# Changing an antibody Fv against an Fe-S metabolism associated domain protein

The target, from Micavibrio aeruginosavorus: MSETTLDDLIGSFSLFDDWEDKYRYIIDLGRRVPVMDPALKVDEHFVKGCTSKVWMIAGWRDGRFHFEADSDAQIIRGLIYILMLAYEGKDRAGVESVDIQQIFSDLELDQHLSPNRRNGFFAMVEKIMALARLGDA

The starting Fv: VH: QVQLQQSAAELARPGASVKMSCKASGYTFEIYFMHWIKQRPGQGLEWIGYIFSYYDDIEYNQKFRDKTTLTADKSSSTAYMQLSSLTSEDSAVYYCARAAFLSGDIDYWGQGTLVTVSA VL: QAVVTQESALTTSPGETVTLTCRSSTGAIGDGHDANWVQEKPDHLFTGLIGGTSNRNPGVPARFSGSLIGDKAALTITGAQTEDEAIYFCALTSDNRAVFGGGTKLTVL

A model of the two together, with the target as the first chain:
């Protein structure tokens, strides 16, 4: 199965006429997030700044960034998938070049997420960047 | 137009069960949260739980987990709540209310179903 | 086990601006919760007014606005009308779970 790119996602999203169709699309993205091994769902892996429970682990393998994340909240799983498309499998230059603010705006999330969920989204981004720095050493 | 139409009032005896309904129209039922809320006279509102039927995701306030069962029928756009082992403390008006997936905003409410538990 | 606290009652007059507040026992609103404001009119008529702390629901009059004031959520009615006499509940939402306040009875004389 061919993988969806971020550009494909943004393109598909722009074709929807109303927010019910966009809701359904975001909901379906969450189904694509792998369920994390329950043994990894420990406090050390929590993303601070999210009110939903979000666990995230990450590392570098062969010069490429890999992370796993999961949440007990379905909306958050949709957001996790967007972050996977943005960051997963990128080299260091790729990870550092992601314009997450522009992606957030292109997906119209700034118009529809509540302030708390917006903060949670960017808390996940901060965790990704922190984990990416740790592997650098 | 979004509408939530709830089933008629229930009169029940202690120890019985009642099942009430909330029929949704004017939107795509399965991609919104359906919350249930209890109102006792003079006691404000208590959140019971929600169902999100697209994923069959059900969440309960722990206080109500052993009291309530939430279900939904996507084909009829209807949410259900069953109250079991009724006591006088269950006498209340029960509401369904819709919430949007991305924002979580609770916007449309049903008219309420009165449950009266009388010996 | 958050406790959501609201004024029990407020009185205003037509044309005046009135502000209702909502406080969480567990910390500042905006640090993990969004506020929703719900109006209850006679005969159990509930209408969602504000979600996401400040987002007015469709069809809700512009005189209703939501905001944060310090560590509290606020509902402001600018130019109150007699039909605004109602009970106003704050609901703090997080992860689609909700906790309701006790409600504020607004009287418009």
């Amino acid at each position: 199965m061919s993988e969806t790119t971020l550009d494909d996602l943004i393109g598909s999203f722009s074709l929807f006429d109303d927010w019910e169709d966009k809701y359904r699309y975001i909901i379906d993205l969450g189904r694509r997030v792998p369920v994390m091994d329950p043994a990894l769902k420990v406090d050390e892996h929590f993303v601070k700044g999210c009110t939903s429970k979000v666990w995230m682990i990450a590392g570098w393998r062969d010069g490429r960034f890999h992370f796993e994340a999961d949440s007990d909240a379905q909306i958050i799983r949709g957001l996790i998938y967007i972050l996977m498309l943005a960051y997963e499998g990128k080299d260091r230059a790729g990870v550092e070049s992601v314009d997450i603010q522009q992606i957030f705006s292109d997906l119209e999330l700034d118009q529809h997420l509540s302030p708390n969920r917006r903060n949670g989204f960017f808390a996940m981004v901060e965790k990704i960047m922190a984990l990416a720095r740790l592997g650098d050493a | 137009q979004v509408q939530l139409q709830q089933s008629a009032a229930e009169l029940a005896r202690p120890g019985a069960s009642v099942k009430m309904s909330c029929k949704a129209s004017g939107y795509t039922f399965e991609i919104y949260f359906m919350h249930w809320i209890k109102q006792r006279p003079g006691q404000g509102l208590e959140w019971i739980g929600y169902i999100f039927s697209y994923y069959d995701d059900i969440e309960y306030n722990q206080k109500f987990r052993d009291k309530t069962t939430l279900t939904a029928d996507k084909s009829s756009s209807t949410a259900y709540m069953q109250l079991s082992s009724l006591t006088s403390e269950d006498s209340a008006v029960y509401y369904c209310a819709r919430a949007a997936f991305l924002s979580g905003d609770i916007d449309y409410w049903g008219q309420g179903t009165l449950v009266t538990v009388s010996a | 086990q958050a406790v959501v606290t609201q004024e029990s009652a407020l009185t205003t007059s037509p044309g005046e601006t009135v502000t209702l507040t909502c406080r969480s026992s567990t910390g500042a609103i905006g640090d993990g919760h969004d506020a929703n404001w719900v109006q209850e009119k006679p005969d159990h008529l509930f209408t969602g007014l504000i979600g996401g702390t400040s987002n007015r629901n469709p069809g809700v009059p512009a005189r209703f606005s939501g905001s944060l004031i310090g560590d509290k959520a606020a509902l402001t009615i600018t130019g109150a009308q007699t039909e605004d006499e109602a009970i106003y509940f704050c609901a703090l939402t997080s992860d689609n779970r909700a906790v309701f306040g006790g409600g504020t009875k607004l009287t418009v004389l």

The site includes a helical face spanning Trp19 to Arg31, nearby Gln74 and Ile75, the Thr51–Ser52 loop, and the stretch from His112 to Arg117. Binder residues are marked HC (heavy chain) or LC (light chain) and numbered sequentially; unmarked residues are the target's. Every structure and every shift in binding here is computed, not measured. Each mutant is built on the incumbent, the best design so far, and compared with it.

## HC p.Tyr32Phe/p.Leu102Phe/p.Ser103Leu

HC Tyr32 hydrogen-bonds to Glu20, HC Leu102 nestles among Trp19, Tyr23, Ile75 and Leu113, and HC Ser103 grazes His112. Predicted binding is far weaker, with no reliable pose. A lost hydroxyl or crowding around CDR-H3 could be responsible.

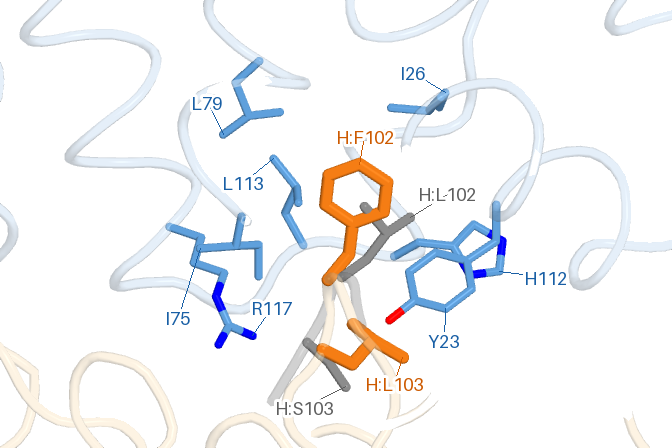
HC p.Leu102Phe/p.Ser103Leu near Tyr23, Ile75 and His112, with old side chains gray, new ones orange and target residues blue. The close-ups each come from a single predicted structure, whose polar contacts are dashed; a bond that most other predictions lack is treated as absent in the text.

## HC p.Ile31Arg/p.Tyr54Asp and LC p.Gly32Thr/p.Asn96Glu

HC Ile31 and HC Tyr54 cover Ile27, while LC Gly32 and LC Asn96 hydrogen-bond to Asn116 and Arg117, respectively. The mutant ranks far worse and cannot be placed confidently. Charged replacements probably suit nonpolar Ile27 poorly.

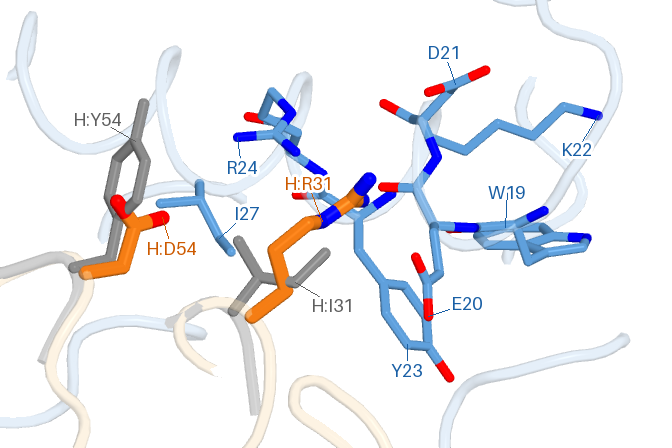
HC p.Ile31Arg/p.Tyr54Asp overlaid on the earlier pose, near Glu20, Tyr23 and Ile27.

## LC p.Asp34Phe/p.Ser94Leu

LC Asp34 hydrogen-bonds to Ser114 and the Asn116 backbone, and LC Ser94 to Thr51. The result is a large predicted loss. The pose is uncertain, but neither hydrocarbon side chain could replace those bonds.

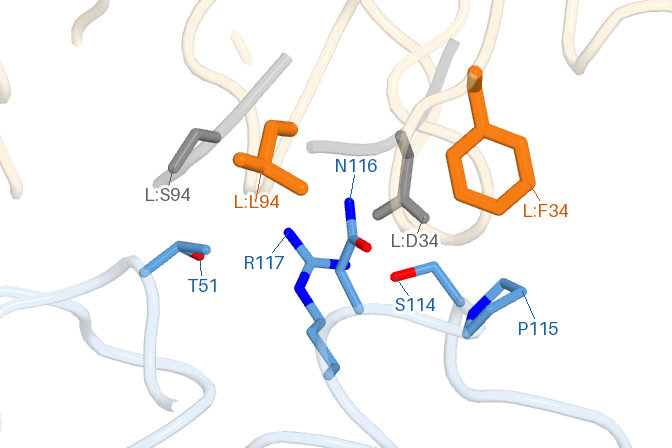
LC p.Asp34Phe/p.Ser94Leu near Thr51, Ser114 and Asn116.

## HC p.Glu30Asp and LC p.Thr53Asn

HC Glu30 forms a salt bridge with Arg24; LC Thr53, in CDR-L2, has no lasting contact. Predicted affinity is higher, making this the incumbent. The shorter acid keeps the bridge and LC Asn53 brushes Pro115, which does not clearly explain the gain.

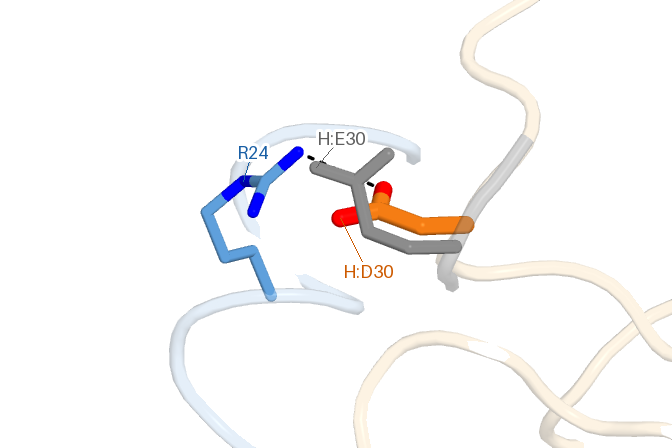
HC p.Glu30Asp beside Arg24.

## HC p.Thr28Ser/p.Phe101Pro and LC p.Ser94His

HC Thr28 hydrogen-bonds to Glu20, HC Phe101 lies against Tyr23, Ile27 and Ile75, and LC Ser94 now only skims Thr51 and Asn116. This mutant ranks better and is carried forward. HC Ser28 keeps the bonds, LC His94 rests on Thr51, and HC Pro101 packs only against Tyr23. Histidine packing or an altered loop shape may outweigh the lost aromatic contacts.

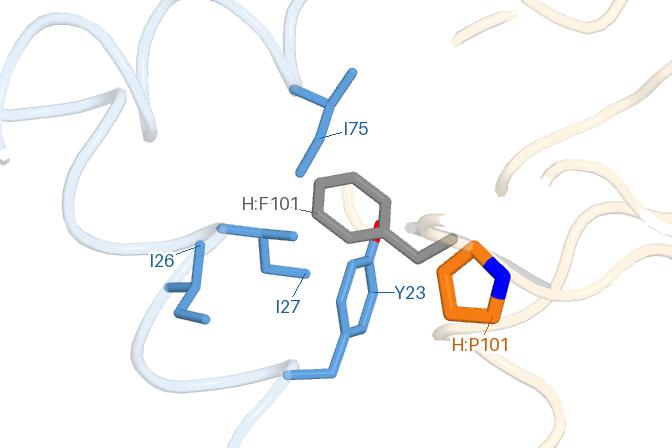
HC p.Phe101Pro near Tyr23, Ile27 and Ile75.

## HC p.Ser28Arg/p.Ser103Tyr

HC Ser28 bonds to Glu20, and HC Ser103 pairs backbone to backbone with His112. The mutant is predicted to bind far worse. No dependable pose emerges, though the added bulk may obstruct these close approaches.

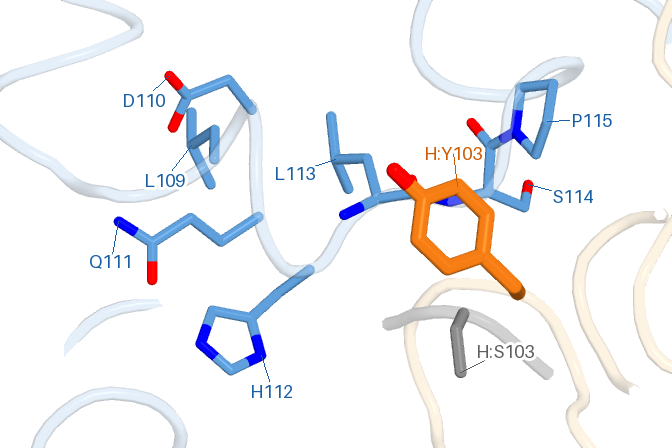
HC p.Ser103Tyr overlaid on the earlier pose, near His112, Leu113 and Ser114.

## HC p.Ser28Val/p.Asp30Asn/p.Tyr55Pro and LC p.Asp95Glu

HC Ser28 bonds to Glu20, HC Asp30 to Arg24, HC Tyr55 to the Ile27 backbone, and LC Asp95 to Ser52. Predicted affinity is much lower, and the placement is unresolved. Removing two hydroxyls, a ring and a charge plausibly sacrifices several interactions at once.

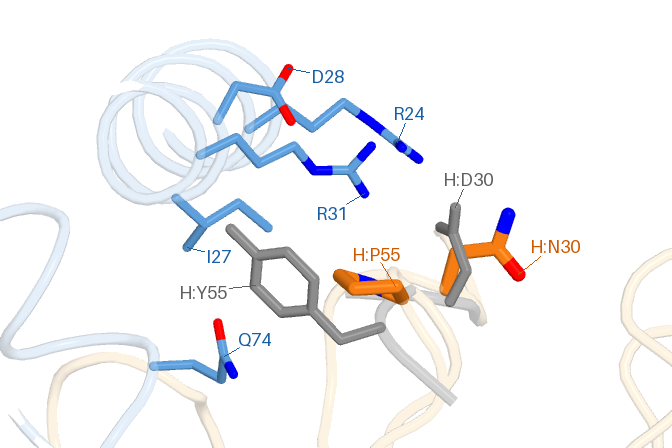
HC p.Asp30Asn/p.Tyr55Pro overlaid on the earlier pose, near Arg24, Ile27 and Arg31.

## HC p.Phe52Val and LC p.Asp34Gln

HC Phe52 just reaches Ile27, while LC Asp34 engages Ser114, Pro115 and Asn116. A large predicted loss follows. HC Val52 makes no steady contact, LC Gln34 retains only Asn116, and heavy-chain bonds to Glu20 and Ile27 disappear. Although LC His94 gains a bond to Thr51, the Fv seems less well seated.

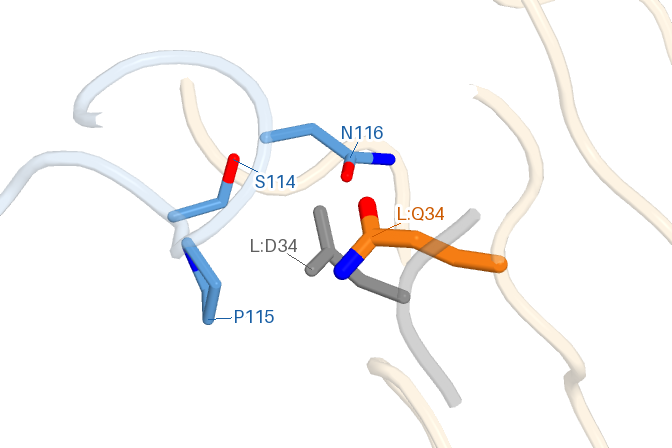
LC p.Asp34Gln beside Ser114, Pro115 and Asn116.

## HC p.Gly104Gln and LC p.Gly32Arg/p.Asn96Ser

HC Gly104 and LC Asn96 lightly touch Arg117, and the LC Gly32 backbone bonds to Asn116. Predicted binding is essentially unchanged, so the incumbent stays. HC Gln104 bonds to Ser114 and LC Ser96 to Arg117, perhaps offsetting the Asn116 bond that LC Arg32 gives up.

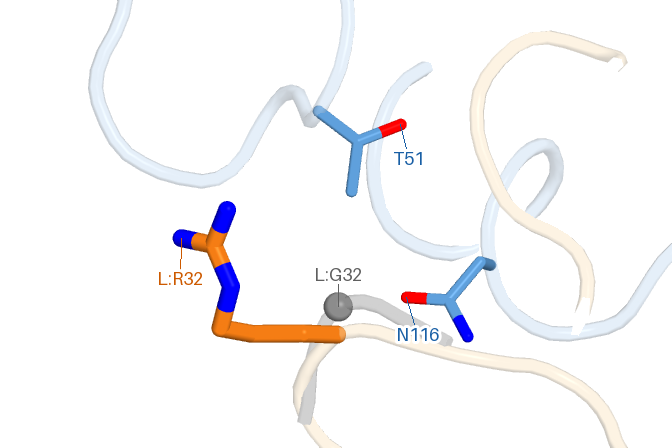
LC p.Gly32Arg near Thr51 and Asn116.

## HC p.Ile31Glu/p.Tyr32Arg and LC p.His94Thr

HC Ile31 sits against Glu20, Tyr23 and Arg24, HC Tyr32 against Glu20, and LC His94 against Thr51. This combination ranks far worse, without a trustworthy pose. CDR-H1 may need packing surface here more than charge.

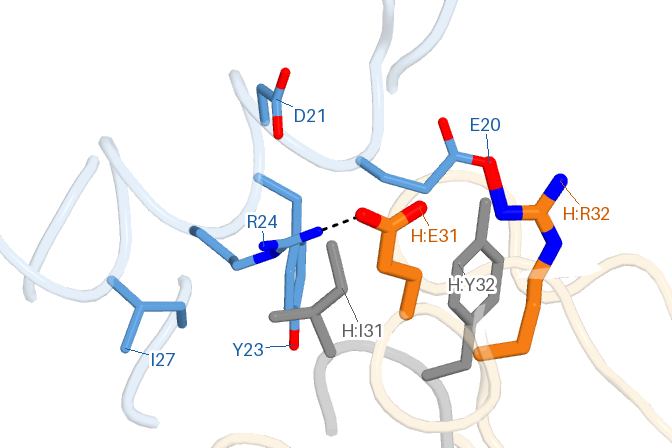
HC p.Ile31Glu/p.Tyr32Arg near Glu20, Tyr23 and Arg24.

## HC p.Ser28Asn/p.Tyr32Asn/p.Tyr55Gln/p.Leu102Gln

HC Ser28 and HC Tyr32 meet Glu20, HC Tyr55 spans Ile27, Arg31 and Gln74, and HC Leu102 occupies its hydrophobic patch. Predicted binding is much weaker. Both asparagines bond to Glu20, but HC Gln55 loses Arg31 and the Ile27 backbone bond, and HC Gln102 loses Ile75 and Leu113. Bonds to His112 and Asn116 also vanish. Polar amides apparently cannot replace the nonpolar packing.

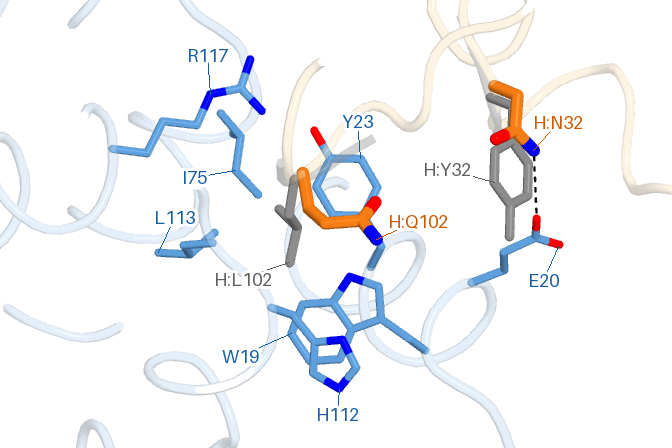
HC p.Tyr32Asn/p.Leu102Gln near Trp19, Glu20, Tyr23 and Ile75.

## HC p.Leu102Met and LC p.Gly30Tyr/p.Asp34Gln/p.Asn96Trp

HC Leu102 fills the same patch and LC Asp34 bonds to Ser114 and Asn116; LC Gly30 grazes Asn119, and LC Asn96 grazes Arg117. The predicted loss is large, leaving no credible pose. LC Gln34 is again a suspect, as are the two bulky aromatics.

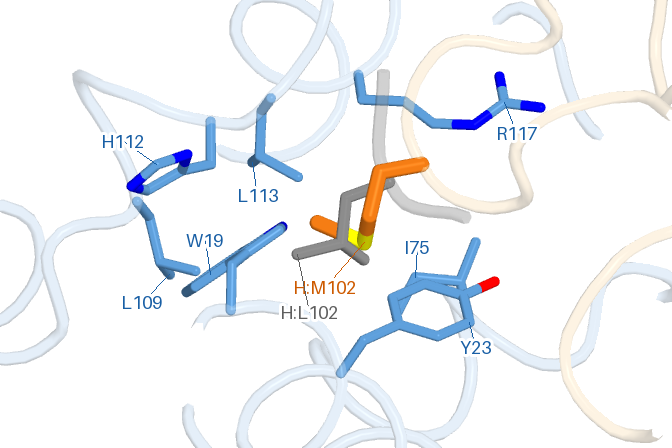
HC p.Leu102Met among Trp19, Tyr23, Ile75 and Leu113.

## HC p.Pro101Gly/p.Gly104Glu

HC Pro101 leans on Tyr23 and bonds through its backbone to Arg117, which HC Gly104 scarcely reaches. Predicted binding is far stronger, and both changes are kept. HC Glu104 forms a salt bridge with Arg117 and contacts Ser114, while the HC Gly101 backbone bonds to Tyr23 and Arg117. HC Phe33 and HC Phe52 pick up Ile75, though HC Tyr55 leaves Ile27. Charge pairing and a more flexible loop may both contribute.

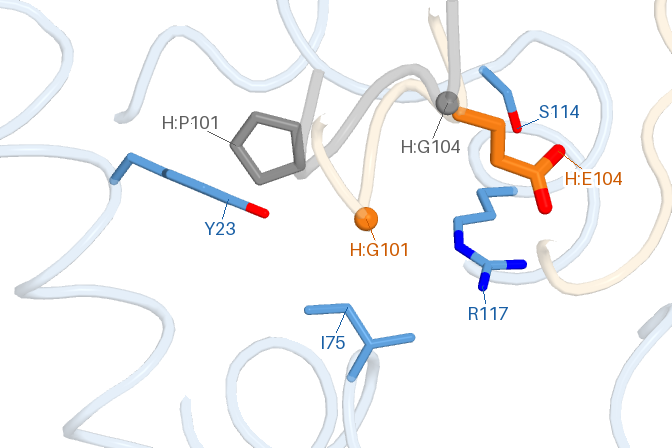
HC p.Pro101Gly/p.Gly104Glu near Tyr23, Ser114 and Arg117.

## HC p.Tyr32Arg/p.Phe52Leu/p.Leu102Val and LC p.Asn53Ser

HC Tyr32 covers Glu20 and Tyr23, HC Phe52 and HC Leu102 share Ile75, and LC Asn53 brushes Pro115. The mutant ranks far worse. Its geometry is uncertain, but losing two rings and shortening the leucine could leave the hydrophobic center underfilled.

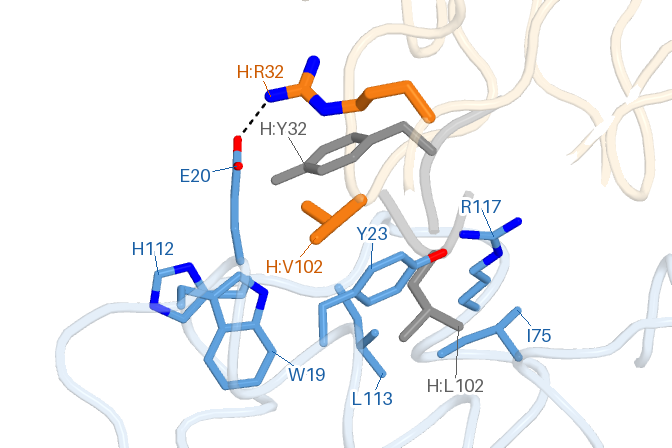
HC p.Tyr32Arg/p.Leu102Val near Glu20, Tyr23 and Ile75.

## HC p.Phe52Trp/p.Ala100Asp and LC p.Gly32Val/p.Asn96Ser

HC Phe52 contacts Ile75, HC Ala100 skims Tyr23, LC Gly32 bonds to Asn116, and LC Asn96 to Arg117. A predicted gain makes this the incumbent. HC Trp52 spans Ile27, Gln74 and Ile75, HC Asp100 hydrogen-bonds to Trp19, and LC Ser96 keeps Arg117. HC Tyr55 regains its Ile27 bond. The broader ring and added bonds may outweigh the losses, which include the Asn116 bond at LC Val32 and some HC Tyr54 contact with Arg31.

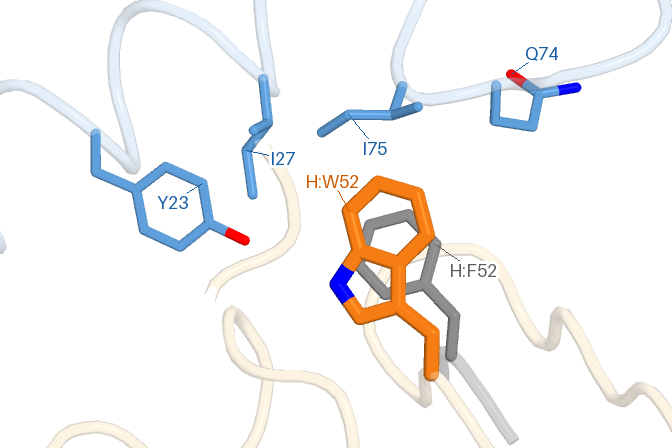
HC p.Phe52Trp near Ile27, Gln74 and Ile75.

## What the target wants

That last mutant is the best overall, predicted to bind far better than the start: VH: QVQLQQSAAELARPGASVKMSCKASGYSFDIYFMHWIKQRPGQGLEWIGYIWSYYDDIEYNQKFRDKTTLTADKSSSTAYMQLSSLTSEDSAVYYCARADGLSEDIDYWGQGTLVTVSA VL: QAVVTQESALTTSPGETVTLTCRSSTGAIGDVHDANWVQEKPDHLFTGLIGGNSNRNPGVPARFSGSLIGDKAALTITGAQTEDEAIYFCALTHDSRAVFGGGTKLTVL

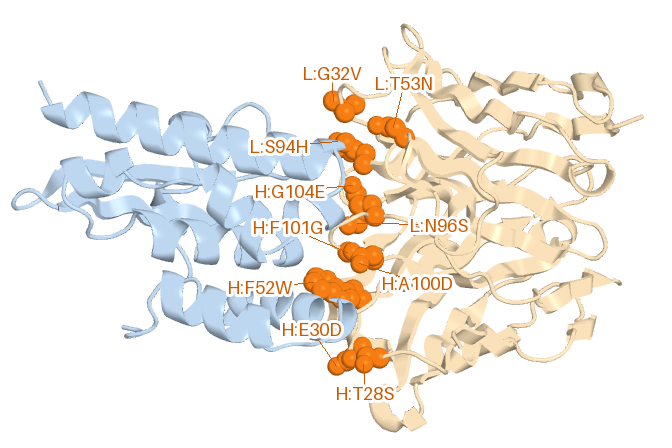
The final complex, with the target pale blue, the binder pale orange and side chains that differ from the start as orange spheres.

The predictions favor a hydrophobic center: HC Leu102 among Trp19, Tyr23, Ile75 and Leu113, and HC Trp52 across Ile27 and Ile75. HC Ile31 and the tyrosines at HC 32, 54 and 55 line the helical face, while glycine at HC 101 contributes through its backbone.

Around that center they favor matched polar groups. Acids at HC 30 and 104 pair with Arg24 and Arg117, HC Ser28 bonds to Glu20, HC Asp100 to Trp19, and LC Asp34 to Ser114 and Asn116. LC His94, LC Asp95 and LC Ser96 meet Thr51, Ser52 and Arg117.

They argue against replacing HC Leu102, HC Tyr32 or LC Asp34, putting charge at HC 31, or adding bulk at HC 103. Because every mutant combines changes, these individual preferences remain inferences.